# Reading a nanobody's interface with SSU72 like protein 3

The target is RNA polymerase II subunit A C-terminal domain phosphatase SSU72 like protein 3 from Bos, possibly just one domain of it. The site spans strands, flanking helices and nearby loops. The binder is a nanobody (VHH).

Target sequence: IPRLERLQECRDHFEVIFTCVESVYDRVVEELWVREQETFQPVHVINVDMADNAEDATLGSLIICELCERLQQAGNLEDSLVQVLLAAERKTGKSFLHTVCFY

Starting nanobody: QVQLQESGGGLVQPGGSLRLSCSASGSGFVFLLMGWYRQALGKQRELVANIRLNGTANYIDSVKGRFTISRDNAKNMVYLQMNSLKPEDTAVYFCNAVASRGDTPRNSYMYWGQGTQVTVSS

Predicted structure:
Amino acid sequence: IPRLERLQECRDHFEVIFTCVESVYDRVVEELWVREQETFQPVHVINVDMADNAEDATLGSLIICELCERLQQAGNLEDSLVQVLLAAERKTGKSFLHTVCFY
Amino acid sequence: QVQLQESGGGLVQPGGSLRLSCSASGSGFVFLLMGWYRQALGKQRELVANIRLNGTANYIDSVKGRFTISRDNAKNMVYLQMNSLKPEDTAVYFCNAVASRGDTPRNSYMYWGQGTQVTVSS
């Protein structure tokens, strides 16, 4: 059964897609890579893995909200994204997946 | 670790040509996308052209017909042939790549070279 996933855009029109299940992440990345690119704008796909239970889904949602806040506060999102993800991995003990795609 | 090294920049008169080269190194990496961005003084960095591993190339409108991107997958090289150069093409040109490690193919990252200056002036 598919896991909860969330698509979110930052206030500065920075394009980020969050997924909650690794298989969904893989499918989204594959689709974006095979799709005809029109704008050549980067989009970052980030997976925050969430188990199928209320406690982990709540934790994952909080992580995503914090990531969005940090990215909105950053002056240069492309320079800050990796550091924000690394800090969140350290704080939470979770491993994130990240890739850059274009649409 | 990935390193990108540009070469081929220089001074040229309007209407002239230059060929930029970029060497990508990184043991165990696959370079999914390679390309060129440019940044003119006081302006934001902008895409010029990119080329996928399968050879599919894309260009911004202002360089179509004048610039040609190509790559050599065996050597991990990308090239930008710039013809009919105009003063507005003056910029620092940065090699760019999206690459993943073969043992973690589900993660990819952007990498940048240090840049090579292209100056078009009479």
């Amino acid at each position: 059964i598919p896991r909860l996933e969330r698509l979110q855009e930052c206030r500065d029109h920075f394009e980020v897609i969050f997924t909650c299940v690794e298989s969904v992440y893989d499918r989204v990345v594959e689709e974006l890579w095979v799709r005809e690119q029109e704008t050549f704008q980067p989009v970052h796909v980030i997976n925050v893995d969430m188990a199928d239970n209320a406690e982990d889904a709540t934790l994952g949602s909080l992580i995503i909200c914090e990531l969005c806040e940090r990215l909105q506060q950053a002056g240069n999102l492309e320079d800050s994204l990796v550091q924000v993800l690394l800090a969140a991995e350290r704080k939470t003990g979770k491993s994130f997946l990240h890739t850059v795609c274009f649409y | 670790q990935v390193q990108l090294q540009e070469s081929g920049g220089g001074l040229v008169q309007p209407g002239g040509s230059l060929r930029l080269s970029c060497s990508a190194s990184g043991s165990g990496f696959v370079f999914l996308l390679m390309g060129w961005y440019r940044q003119a003084l006081g302006k934001q960095r902008e895409l010029v052209a990119n080329i996928r591993l399968n050879g599919t190339a894309n260009y911004i409108d202002s360089v179509k017909g004048r610039f040609t991107i190509s790559r050599d997958n065996a050597k991990n090289m990308v090239y930008l042939q710039m013809n009919s150069l105009k003063p507005e093409d003056t910029a620092v040109y940065f090699c760019n790549a999206v690459a993943s490690r073969g043992d973690t193919p589900r993660n990819s990252y952007m990498y940048w070279g240090q840049g090579t200056q292209v100056t078009v002036s009479s």

Numbering runs sequentially along each chain, without an antibody numbering scheme. Every structure and binding effect described here is computed, not measured.

At the start, the binder's CDR3 lies along the target strand from H98 to F102, while CDR1, CDR2 and the framework reach target W33, F40 and F102. Each mutant is made from the running best and compared with it.

## CDR3 beside the target strand

The first mutant is N107V, in CDR3, where the binder's asparagine hydrogen-bonds to the backbone of target H98. My read on the prediction: probably no real difference in affinity. Valine gives up that bond and only grazes target Y25, L97 and H98, so the bond seems dispensable. The starting design remains the running best.

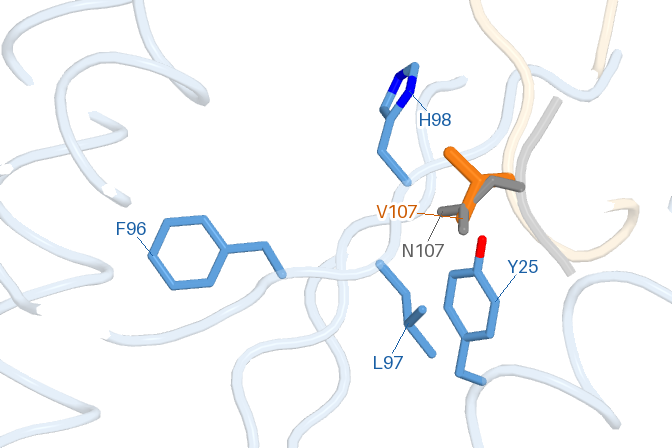
N107V near target Y25, L97 and H98, with the old side chain in gray, the new one in orange and target residues in blue. The close-ups each come from a single predicted structure, whose polar contacts are dashed; some don't hold up in repeat predictions, and the text doesn't count them.

The next mutant pairs N107V with Y109F, replacing a CDR3 tyrosine that rests against target H98. The predicted call: better. F109 keeps H98 and adds target V82, and binder M110 gains target P42. Since N107V alone changes little, Y109F is the likelier cause: a ring without the hydroxyl may sit more comfortably against the nonpolar V82. Both mutations enter the running best.

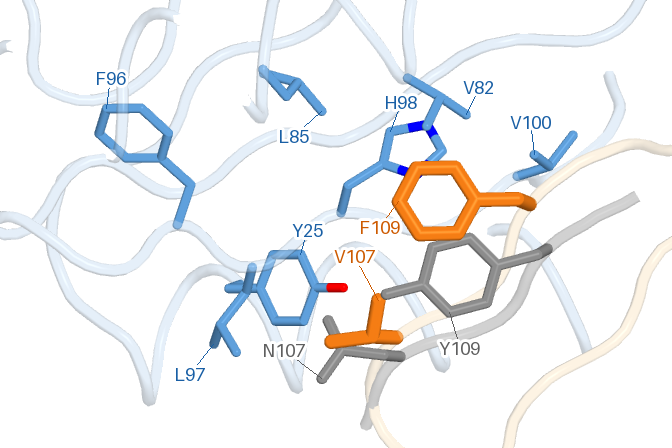
N107V and Y109F among target residues including V82, L97 and H98.

## The surface around target F102

L33M changes a CDR1 leucine that leans on target F102. In this binder, it is predicted to improve binding. Methionine touches both F102 and target W33, and binder R52 regains packing against W33. The longer, flexible side chain plausibly fits better between these aromatic rings. L33M is carried forward.

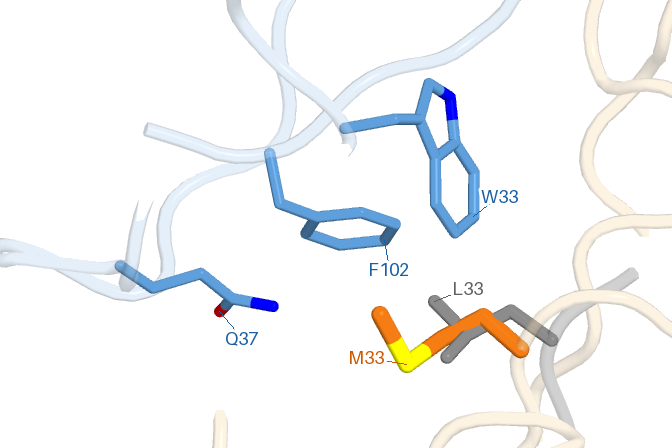
L33M with target W33, Q37 and F102.

M33L undoes that change and comes with M110F, at a CDR3 methionine nestled against target P42, E78, V100 and F102. This variant's predicted affinity falls sharply. L33 loses target W33, F110 keeps only V100 and F102, binder F109 leaves target V82 and H98, and binder S108 loses a backbone bond to H98. The reversion presumably costs something, and a rigid ring at 110 may also displace its neighbors. Neither mutation is kept.

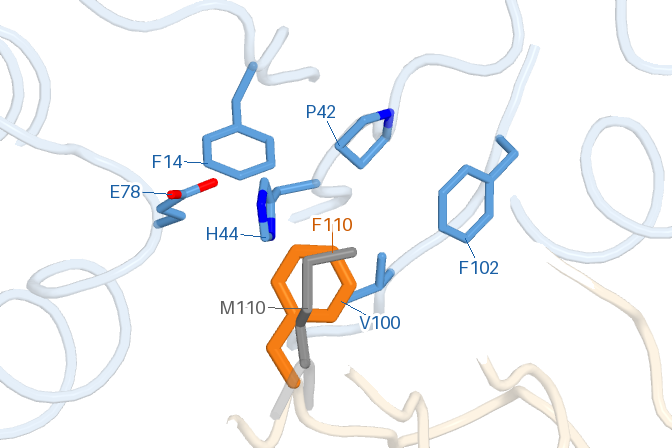
M110F with target residues including P42, E78, V100 and F102.

## The center of CDR3 and its CDR2 neighbors

S108Q replaces a CDR3 serine whose backbone hydrogen-bonds to target H98 and T99, and whose hydroxyl bonds to T99 and the backbone of V100. Once it is introduced, the modelled interaction weakens drastically. No reliable binding arrangement emerges, so there are no new contacts to inspect. Glutamine is probably too long for a spot so close to the strand, and S108 stays.

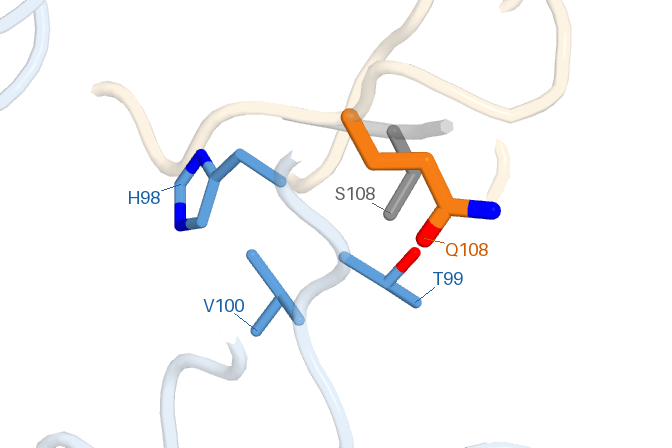
S108Q beside target H98, T99 and V100.

A triple mutant combines N50F, V107L and M110W. Binder N50, in CDR2, brushes target Q37, F40 and F102; V107 skims target L97 through T99; and M110 fills its patch by target V100. My read on the prediction: probably a large loss in affinity. The complex cannot be modelled with confidence. All three side chains grow, so crowding is plausible, but none can be singled out. The running best is unchanged.

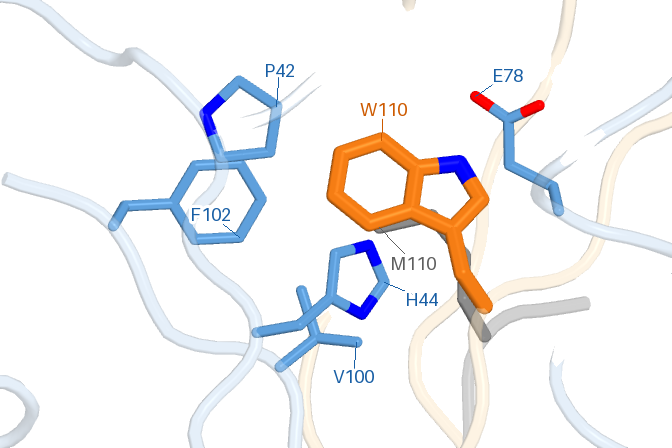
M110W with target residues including P42, E78, V100 and F102.

R52N and S108Y arrive together. The CDR2 arginine lies against target W33 and bonds to its backbone, while the serine bonds to the target strand. The predicted call: far worse. Again the binder finds no convincing placement. A tyrosine probably cannot fit where serine does, although R52N could contribute too. Both are dropped.

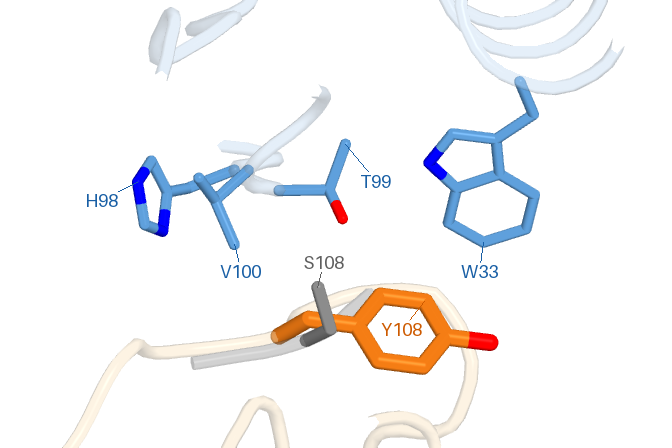
S108Y with target W33, H98, T99 and V100.

M110A trims the binder methionine that contacts target P42, E78, V100 and F102. It is predicted to impair binding severely. Alanine hardly reaches E78 and V100. Binder V107 and F109 pick up target L97 and L85, respectively, but binder P105 loses target W33, and both P105 and S108 lose backbone bonds to target T99. Methionine seems to fill a space that keeps the whole loop seated, so it stays.

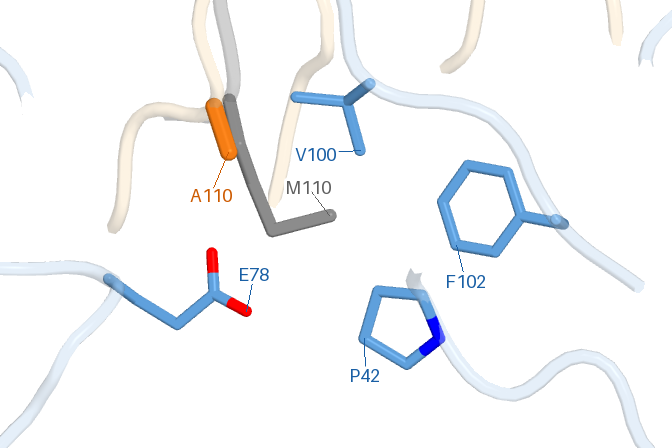
M110A with target P42, E78, V100 and F102.

## Around target W33 and F40

P105V replaces a CDR3 proline that sits against target V29 and W33 and makes a backbone hydrogen bond to target T99. This variant's predicted affinity rises. Valine has the same partners, so the contacts do not explain the gain; release from proline's backbone constraint is one possibility. P105V joins the running best.

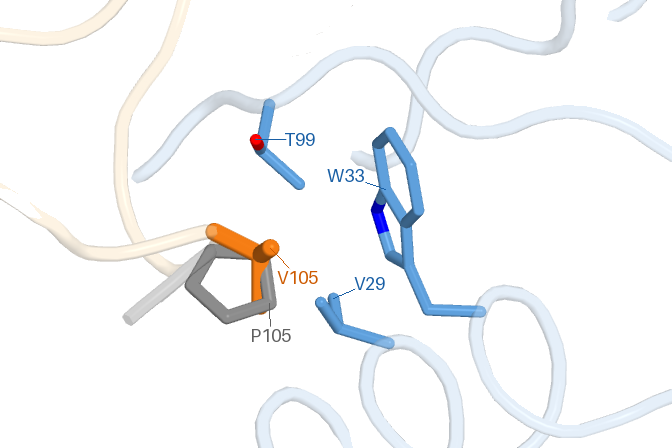
P105V with target V29, W33 and T99.

L32M and N58M alter a CDR1 leucine touching target W33 and a CDR2 asparagine touching target F40. With both introduced, the modelled interaction weakens. Each methionine keeps its predecessor's partner, leaving no visible cause and no way to divide the blame. Neither is retained.

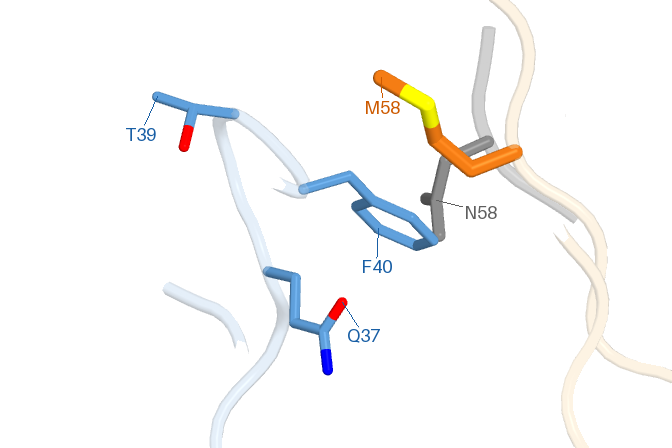
N58M near target Q37, T39 and F40.

R52S shortens the binder arginine that packs against target W33 and bonds to its backbone. My read on the prediction: probably no real difference. Serine makes no lasting target contact, and binder M110 loses target F102, while binder N50 gains a bond to the backbone of target F40. Either that compensates or the arginine contributes little. R52 stays in the running best, but its apparent dispensability points toward S108Y as the main problem in the earlier pair.

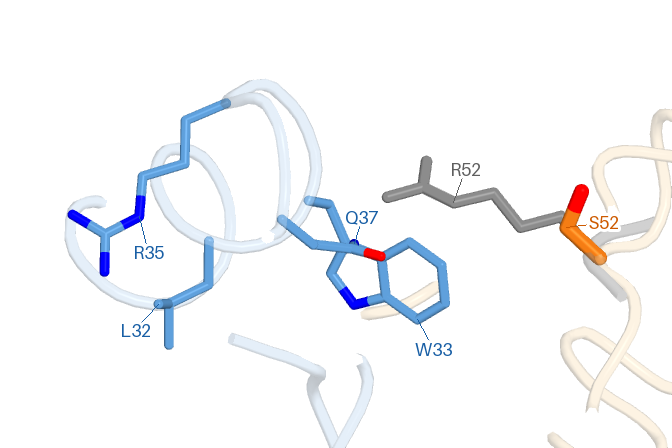
R52S near target L32, W33, R35 and Q37.

## Along the CDR3 loop

V107D puts a negative charge where the binder's valine lightly touches target L97, H98 and T99. The predicted call: far worse. No dependable bound structure results. Asparagine and valine are both tolerated here, and aspartate is close to asparagine in size, so charge is the likely culprit. A carboxylate may be costly to shield from water beside the strand. V107 is kept.

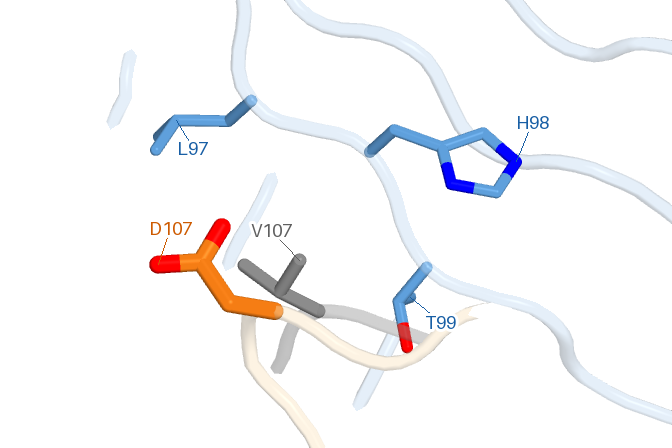
V107D beside target L97, H98 and T99.

R101A removes a CDR3 arginine that has no persistent contact with the target. It is predicted to leave binding about the same. Alanine makes no such contact either, as expected for a position outside the interface. The running best retains R101.

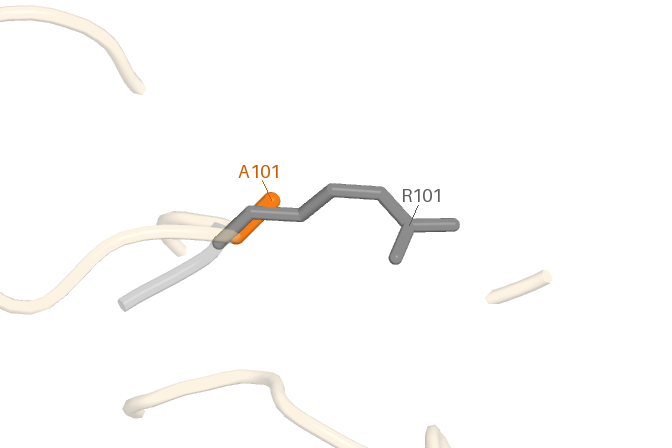
R101A, with no target residue close enough to be drawn.

## The helical patch and the adjoining strand

L53R, N58S and F109W form the next mutant. In CDR2, L53 has no steady partner and N58 touches target F40; in CDR3, F109 lies on target V82 and H98. This variant's predicted affinity increases. R53 remains out of contact, S58 keeps F40, and W109 extends across target L81, V82, L85 and H98. Binder N50 also gains a bond to the F40 backbone, while binder M110 loses target F102. Tryptophan's wider cover of the hydrophobic helix is an appealing explanation, but no mutation is isolated here. All three are carried forward.

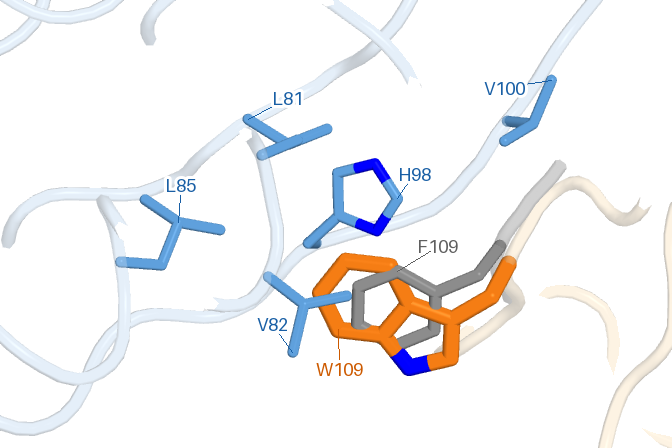
F109W with target L81, V82, L85, H98 and V100.

W109G removes the binder side chain covering target L81, V82, L85 and H98. Once it is introduced, the modelled interaction weakens. Glycine only brushes target V100, and binder S108 loses a backbone bond to H98, though binder M33 regains packing on target W33. This suggests that a ring at 109 is useful, without showing that tryptophan beats phenylalanine. W109 stays.

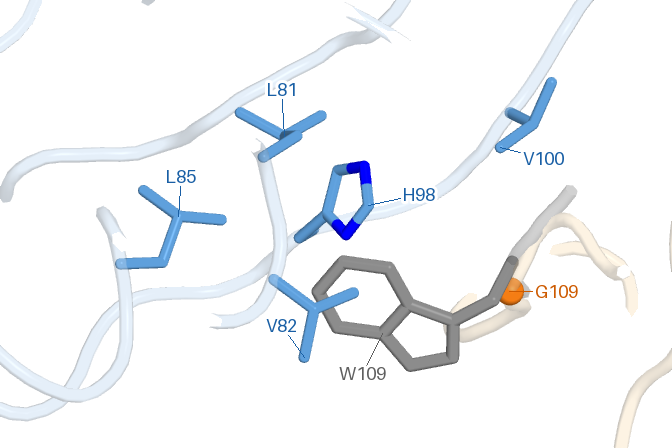
W109G with target L81, V82, L85, H98 and V100.

S108D swaps in aspartate for the binder serine bonded to target H98, T99 and V100. My read on the prediction: probably a large loss in affinity. As with glutamine and tyrosine, no credible complex forms in the model. Every replacement tried is larger than serine and lacks its close-set hydroxyl, which suggests a need for both compactness and precise bonding geometry. The mutation is discarded.

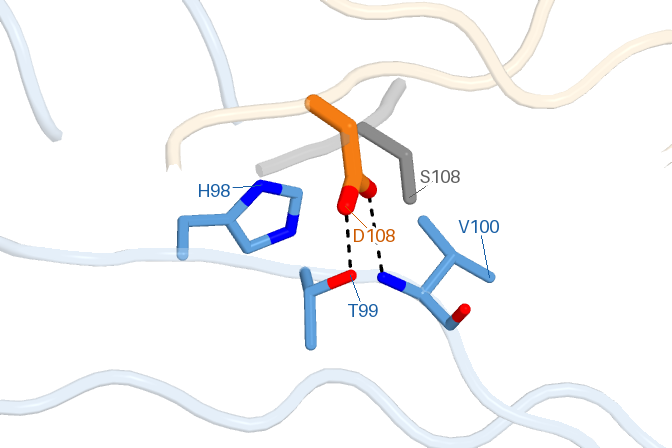
S108D beside target H98, T99 and V100.

## What this target wants from a binder

The best design overall carries L33M, L53R, N58S, P105V, N107V and Y109W. It is predicted to bind far better than the start, with a confidently modelled interface.

Final nanobody: QVQLQESGGGLVQPGGSLRLSCSASGSGFVFLMMGWYRQALGKQRELVANIRRNGTASYIDSVKGRFTISRDNAKNMVYLQMNSLKPEDTAVYFCNAVASRGDTVRVSWMYWGQGTQVTVSS

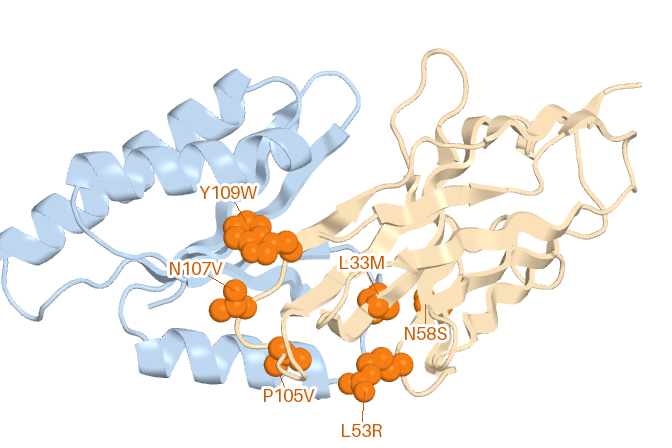
The whole final complex, with the target in pale blue, the binder in pale orange and side chains that differ from the start as orange spheres.

The predictions favor a CDR3 held closely against the target strand from H98 to V100. Binder position 108 needs serine's small size and hydroxyl. Position 109 favors an aromatic ring toward the target helix bearing L81, V82 and L85, and position 110 favors flexible, nonpolar methionine against target P42, E78 and V100. Valine is preferred to proline at binder 105, beside target V29 and W33, and methionine to leucine at binder 33, beside target F102.

Other modelled contacts go untested, including salt bridges from binder R106 to target E22 and D26 and from binder R45 to target E78. Binder R52 and R101 appear more open to change.

The predictions argue against larger side chains at binder 108, a negative charge at 107, and stripping down 109 or 110. Aromatic rings at 110 also look unfavorable, although they appear only alongside other mutations.